A phenylalanine, set on a helix among aliphatic and acidic side chains, was the most distinctive residue of this site on a helix-turn-helix transcriptional regulator from Providencia. Every structure and outcome described here was a computed view of the interface, with no laboratory measurement behind it.

Target: MNSTNSISSQVGLNLKKLRCDAGFTAFQFAKLVGIKSEQQLYRYERGVNKIGIDELVAALKALDISIGDFFEQIDKESLATDEFVDIDKEKHYIETQMIIDPSSNTY

Starting minibinder, 69 residues: PSLELYRRILSLLRRYMREALRDARRAAAEAGEEPDEDAPDYTEAEVRAGARRMLREFQRWWRRLLAAQ

Structure prediction before any mutation:
Amino acid sequence: MNSTNSISSQVGLNLKKLRCDAGFTAFQFAKLVGIKSEQQLYRYERGVNKIGIDELVAALKALDISIGDFFEQIDKESLATDEFVDIDKEKHYIETQMIIDPSSNTY
Amino acid sequence: PSLELYRRILSLLRRYMREALRDARRAAAEAGEEPDEDAPDYTEAEVRAGARRMLREFQRWWRRLLAAQ
Repeated sequence: MNSTNSISSQVGLNLKKLRCDAGFTAFQFAKLVGIKSEQQLYRYERGVNKIGIDELVAALKALDISIGDFFEQIDKESLATDEFVDIDKEKHYIETQMIIDPSSNTY
Repeated sequence: PSLELYRRILSLLRRYMREALRDARRAAAEAGEEPDEDAPDYTEAEVRAGARRMLREFQRWWRRLLAAQ
């Protein structure tokens, strides 16, 4: 599905889940985070608009959710539809990439 | 925590940043055209600054996760 291939759509969906679980209305949350309106927040959550990185950071801080935990949840949702990856290959590549050639961003 | 987890989360963060950067560049190229409510209202410079902030927060999270082991 095209929307599920967009990281921005996955971000919006999970943000909505967390906002609702925390008990914020769209109006309250938009105002708290500095998003222009509740309509803009709804568009972010449905994946129609792409939430900015600064807005996302502010939203997660307001929810007291770390960046790592948030994207770990998205990763778990992607694993439900994908197979395992080669852990040994990935471990070695990451360390080498960060030291030798940080410009190689194919992953 | 494993390096597989680190690598997977970092890959997701990089995808998000690349998409945001691409969208900001497209919006800048289309400036002065018909308004588009779906267009981002952030600049490439803001995306880059936010990406650095987000990567620092990710690294702090990872170090805390390792320290808890």

Edits always refer to binder residues. Each step began from the reference, meaning the best design up to that point.

## Step 1: Arg8Ala and Asp38Glu

Binder Arg8, in helix 1, formed a salt bridge with target Asp75 and lay against Leu79; the binder's loop residue Asp38 grazed target Arg43, Val48 and Asn49. With these edits, the binder's predicted hold loosened sharply, and the reference stayed. No reliable pose emerged. Losing the salt bridge was a plausible cause, though the loop edit could have contributed.

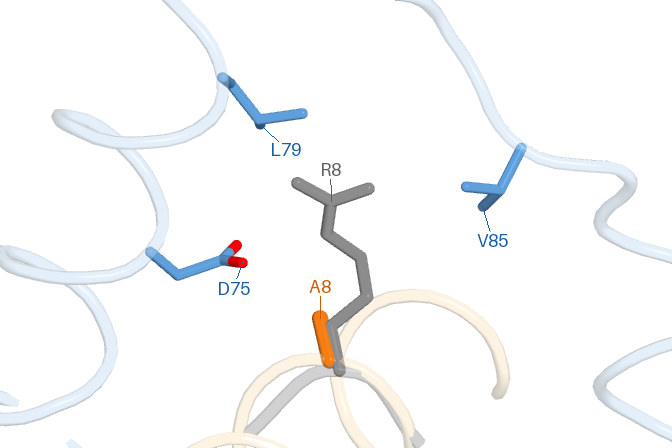
Arg8Ala overlaid on the reference pose, with the old side chain gray, the new one orange, and target Asp75, Leu79 and Val85 blue. Only one of the repeated predictions is pictured each time, with dashes for its possible hydrogen bonds; the text counts only contacts that most of the models share.

## Step 2: Val47Ala

Binder Val47, in helix 2, only brushed target Ile53. My read of the prediction was that affinity probably did not change, and the edit was dropped. Alanine kept the same faint contact, suggesting that valine's extra carbons had added little. The pose shifted and binder Met54 reached target Leu56 and Val57, without evident benefit.

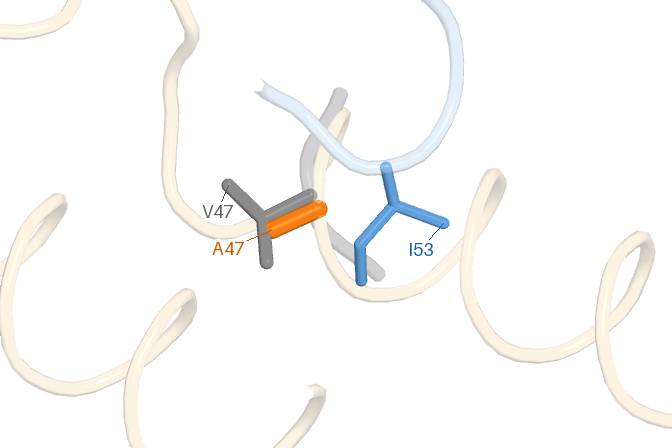
Val47Ala beside target Ile53.

## Step 3: Leu3Trp and Tyr16Asp

In helix 1, binder Leu3 had no lasting target contact, while Tyr16 nestled against target Ile7, Val11, Ile53 and Leu56 and hydrogen-bonded to the backbone of Ile51. Next to the reference, this variant was predicted to bind far worse and was discarded. It could not be placed with confidence. Aspartate probably put a charge against a greasy surface while being too short to replace the ring, although the tryptophan was not tested separately.

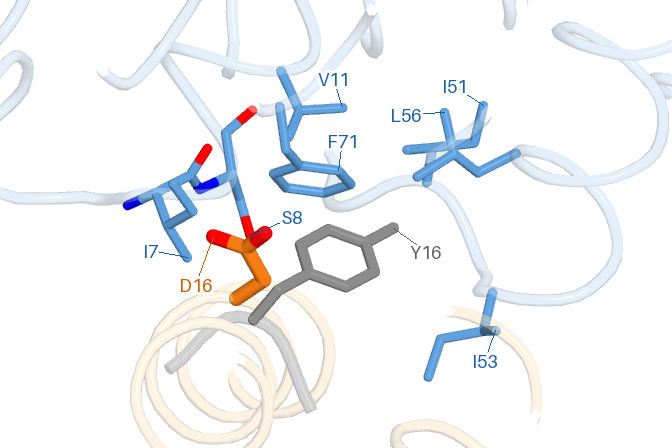
Tyr16Asp overlaid on the reference pose, near target Ile7, Val11, Ile51, Ile53 and Leu56.

## Step 4: Arg7Leu and Ile9Leu

Along helix 1, binder Arg7 rested on target Tyr107, and binder Ile9 on target Phe71, Glu72 and Asp75. The variant's modelled binding paralleled that of the reference, so neither edit was kept. Leu7 met target Ile87 and Lys91, while Leu9 retained target Glu72 and Asp75 but not Phe71. Binder Arg14 also gained a salt bridge to target Glu90. Gains and losses may have cancelled.

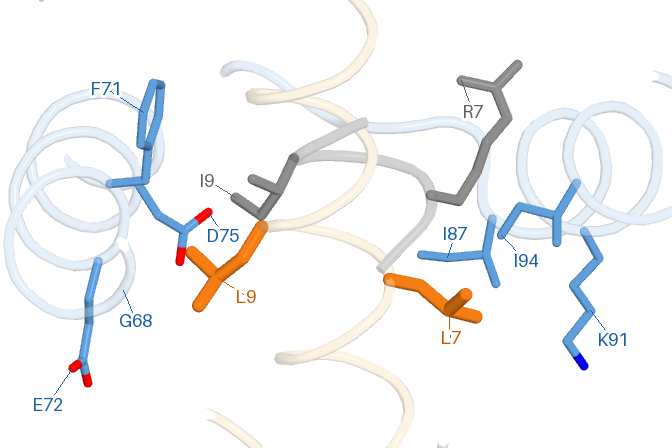
Ile9Leu and Arg7Leu with target Phe71, Glu72, Asp75, Ile87 and Lys91.

## Step 5: Leu13Met and Ala49Arg

Binder Leu13, in helix 1, leaned on target Phe71; Ala49, in binder helix 2, had no consistent partner. With these edits, the predicted hold tightened, and both entered the reference. In a shifted pose, Met13 spanned target Ile67 and Phe71, while Arg49 just reached target Asp54. Binder Arg53 gained target Val57, though binder Ile9 lost target Phe71. Methionine's flexible reach or arginine's attraction to the acid could have helped, but the pairing left the credit undivided.

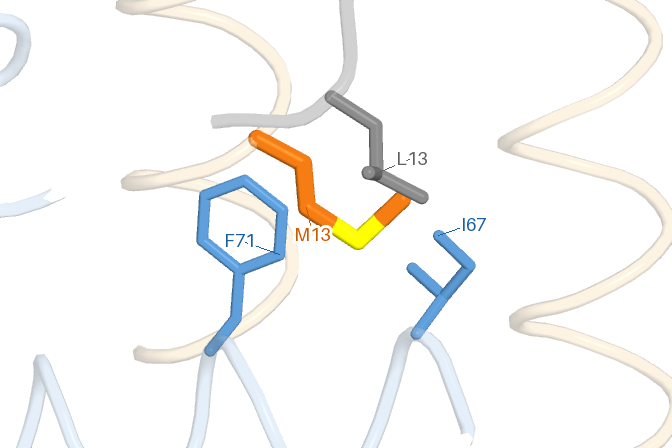
Leu13Met with target Ile67 and Phe71.

## Step 6: Tyr16Asn and Gln59Leu

Binder Tyr16 now touched target Ile7, Val11, Lys50 and Ile53 and retained its hydrogen bond to Ile51. Gln59, in binder helix 2, made no regular contact. I read the prediction as a probable large loss of affinity, and the reference stood. No dependable pose was found. Asparagine carried no charge, so this result and step 3 together suggested that losing tyrosine's bulk and reach mattered, although each included a second edit.

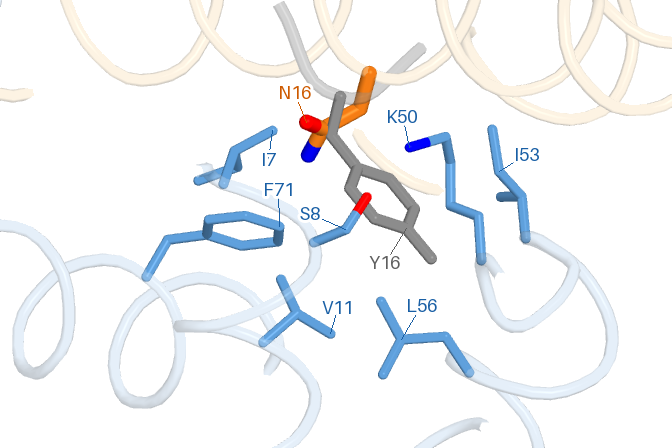
Tyr16Asn overlaid on the reference pose, near target Ile7, Val11, Lys50 and Ile53.

## Step 7: Leu5Thr and Met13Tyr

In helix 1, binder Leu5 skimmed target Glu72 and Asp75, and binder Met13 lay across target Ile67 and Phe71. Beside the reference, the variant was expected to bind much worse and was set aside. Thr5 only grazed target Glu72. Tyr13 lost target Ile67 and scarcely met Phe71, perhaps because a rigid ring could not settle where a flexible chain had. Threonine, a poorer helix former, may have added to the cost.

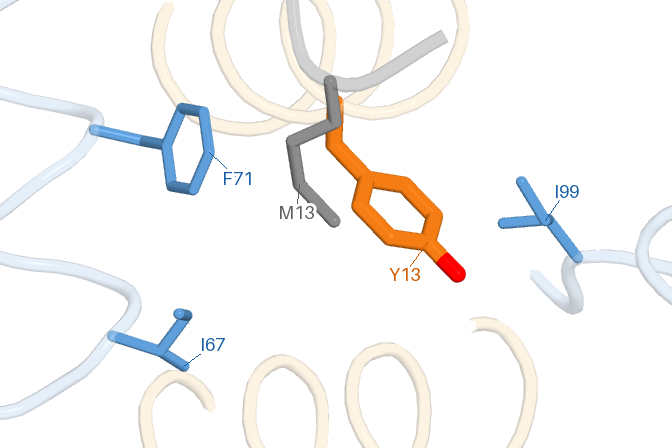
Met13Tyr with target Ile67, Phe71 and Ile99.

## Step 8: Arg14Leu

Binder Arg14, in helix 1, formed a salt bridge with target Glu90 and touched Tyr107. The variant's computed binding matched that of the reference, which remained in place. Leu14 lay against target Glu90, Lys91 and Ile94. Either this packing compensated for the charge pair, or the position contributed little.

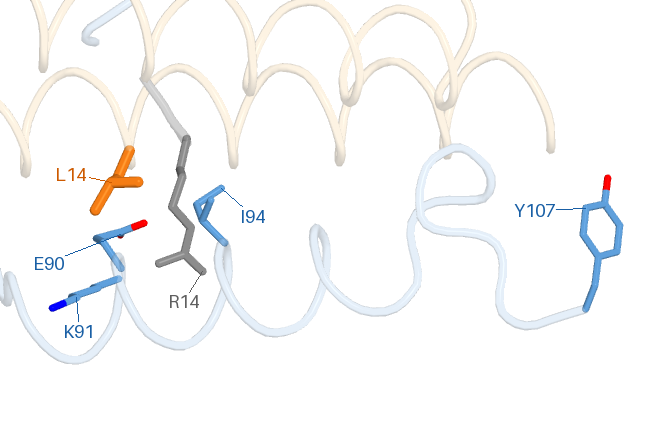
Arg14Leu with target Glu90, Lys91, Ile94 and Tyr107.

## Step 9: Tyr6Arg and Arg49Glu

Binder Tyr6, in helix 1, had no stable partner, and binder Arg49 brushed target Asp54. With these edits, the predicted hold was essentially unchanged, and neither was retained. The pose moved, but Arg6 found no partner and Glu49 still grazed target Asp54. Tolerance of this charge reversal hinted that a positive charge at position 49 was dispensable.

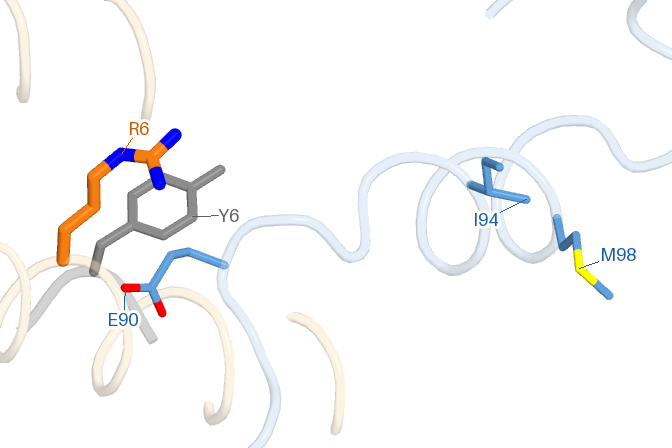
Tyr6Arg with target Glu90, Ile94 and Met98.

## Step 10: Ile9Leu and Met17Ala

Binder Ile9 by now rested only on target Glu72, while Met17, further along helix 1, touched target Ile53 and Tyr107. My read of the modelling was a probable gain in affinity, and both edits were carried forward. The pose shifted, Leu9 covered target Phe71, Glu72 and Asp75, and Ala17 hardly reached target Ile53. Binder Leu12 gained target Phe71 and binder Glu57 formed a salt bridge with target Lys61, although binder Met13 lost target Ile67. Since Ile9Leu had brought no gain in step 4, any benefit from it probably depended on its neighbours; the smaller residue at position 17 may have let the helix resettle.

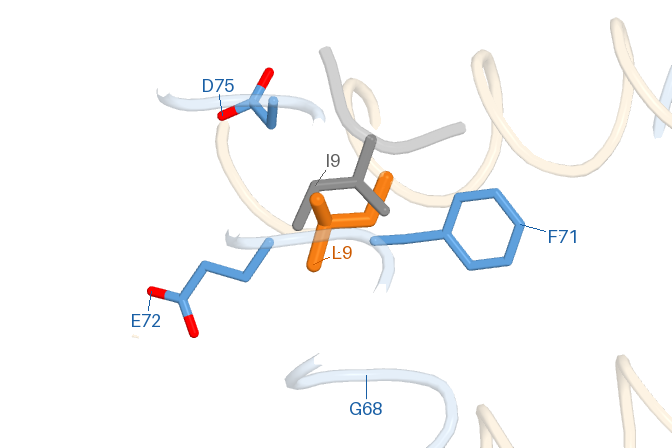
Ile9Leu with target Gly68, Phe71, Glu72 and Asp75.

## Step 11: Leu9Arg and Gly50Leu

Binder Leu9 sat against target Phe71, Glu72 and Asp75, and Gly50, in binder helix 2, skimmed target Ile53 and Asp54. Compared with the reference, the variant was predicted to bind far worse and was dropped. It had no trustworthy pose. Despite the nearby acids, arginine may have been a poor cover for the aromatic ring, or leucine may have crowded a gap that only a small residue fitted.

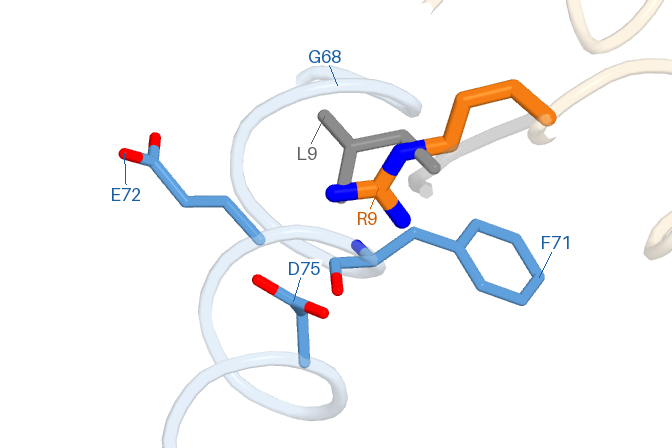
Leu9Arg overlaid on the reference pose, near target Phe71, Glu72 and Asp75.

## Step 12: Arg64Pro

Binder Arg64, late in helix 2, made no sustained target contact. The variant's predicted binding fell far short of the reference's, so arginine stayed. Proline made no sustained contact either, but the pose shifted and binder Phe58 met target Ile67. The contacts did not explain the loss. Proline, lacking a backbone amide hydrogen, may have distorted the helix.

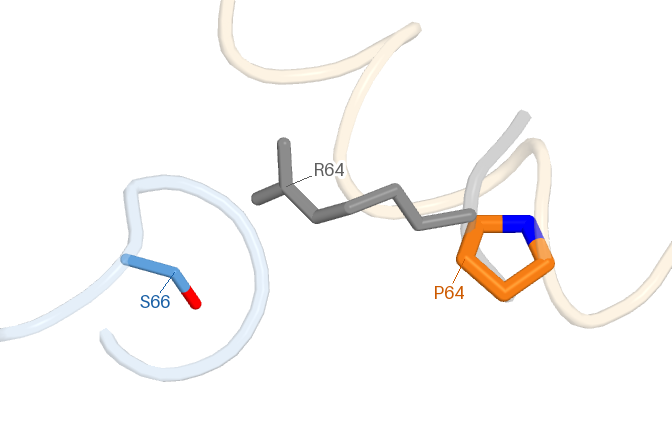
Arg64Pro with target Ser66.

## Step 13: Met13Ser and Glu19Asp

In helix 1, binder Met13 touched target Phe71, and binder Glu19 lay along target Lys50, forming a salt bridge. With these edits, the modelled hold loosened greatly, and both were discarded. The binder's placement became uncertain. Serine probably left the ring poorly covered, and the shorter aspartate may have struggled to reach the lysine.

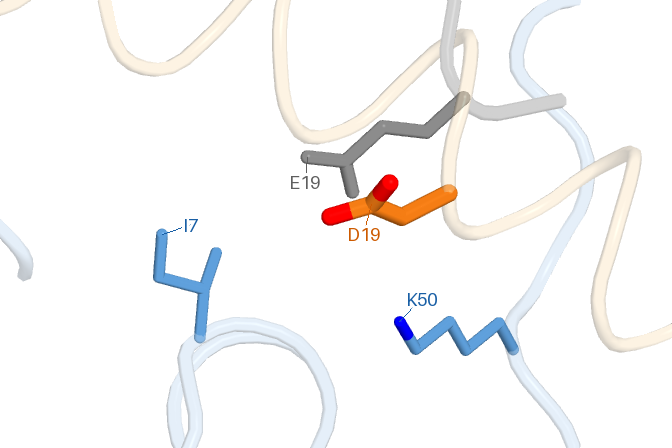
Glu19Asp with target Ile7 and Lys50.

## Step 14: Leu12Phe and Asp38Trp

Binder Leu12, in helix 1, fitted among target Ile7, Phe71, Ile74 and Asp75. In the loop, binder Asp38 touched target Val48 and made a backbone hydrogen bond to Asn49. I read the prediction as probably a large loss of affinity, leaving the reference unchanged. In an altered pose, Phe12 lost target Ile74, while Trp38 met target Arg43 and Val48 without the hydrogen bond. Either larger side chain could have displaced the binder.

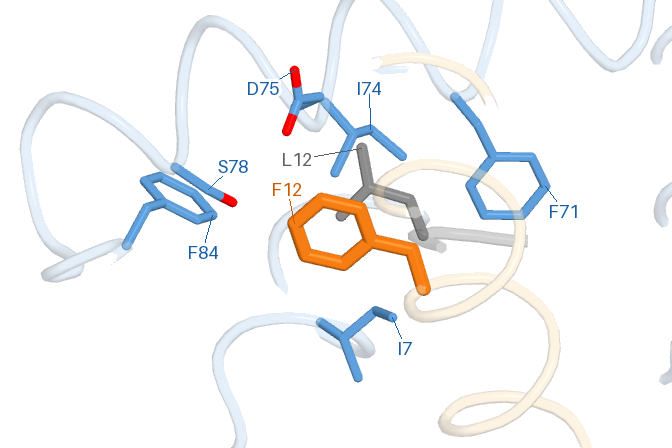
Leu12Phe with target Ile7, Phe71, Ile74 and Asp75.

## Step 15: Arg48Ala and Phe58Tyr

In helix 2, binder Arg48 had no persistent contact, and Phe58 lightly touched target Ile67 and Gly68. Next to the reference, the variant was computed to bind far worse and was not kept. No convincing pose resulted, and the sparse earlier contacts offered little explanation. The added hydroxyl may have fitted badly, or the arginine may have supported the binder's own fold.

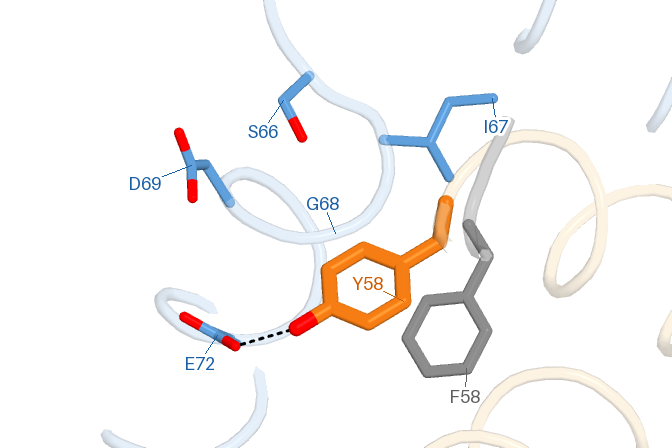
Phe58Tyr with target Ser66, Ile67, Gly68 and Asp69.

## Step 16: Ala20Leu

Binder Ala20, in helix 1, only just reached target Lys50. The variant's predicted binding outperformed that of the reference, and the edit was kept. Leu20 lay against target Lys50, Gly52 and Ile53. Binder Tyr16 exchanged target Lys50 and Ile53 for Ser8, and binder Glu19 lost its salt bridge but gained target Ile7. This single edit could take the credit, probably because leucine filled space that alanine had left open.

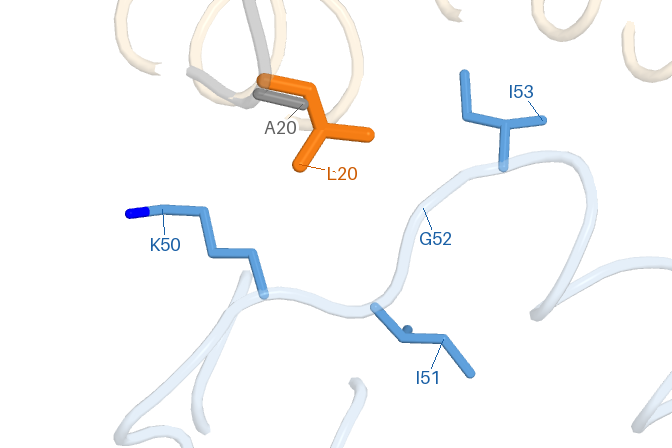
Ala20Leu with target Lys50, Ile51, Gly52 and Ile53.

## What the predictions favored

The overall best design combined Ile9Leu, Leu13Met, Met17Ala, Ala20Leu and Ala49Arg. Its interface was modelled with confidence, and it was predicted to bind far better than the start.

Final design: PSLELYRRLLSLMRRYARELLRDARRAAAEAGEEPDEDAPDYTEAEVRRGARRMLREFQRWWRRLLAAQ

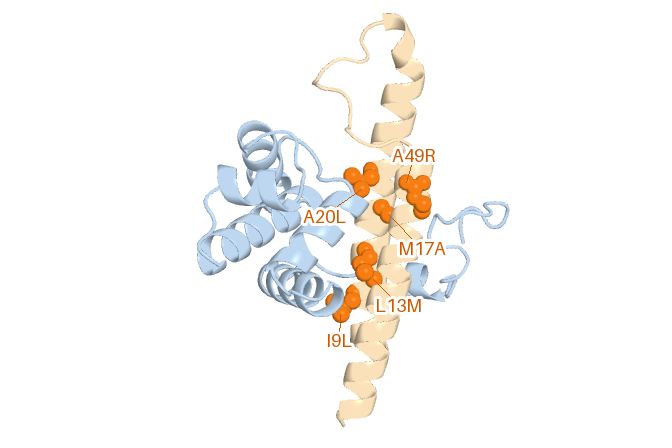
The final complex, with the target pale blue, the binder pale orange and side chains differing from the start as orange spheres.

The predictions favored a nonpolar face on binder helix 1. Leucines at positions 9 and 12 and a flexible methionine at 13 gathered around target Phe71. Tyrosine at 16 covered target Ile7 and Val11 and hydrogen-bonded to the Ile51 backbone, while leucine at 20 reached target Lys50, Gly52 and Ile53, with a small residue alongside at 17. Salt bridges bordered this face, joining binder Arg8, Asp23, Asp41 and Arg49 to target Asp75, Lys50, Lys36 and Asp54, respectively, though position 49 had earlier tolerated the opposite charge.

The clearest thing to avoid was proline in helix 2, even at a position without steady target contact. Paired edits argued, less certainly, against short polar residues at binder positions 13 and 16, aromatic rings at 12 and 13, charge at 9, bulk at 50 and removal of Arg8. Added bulk was most clearly favored at position 20, where an aliphatic side chain could reach target surface that alanine had missed.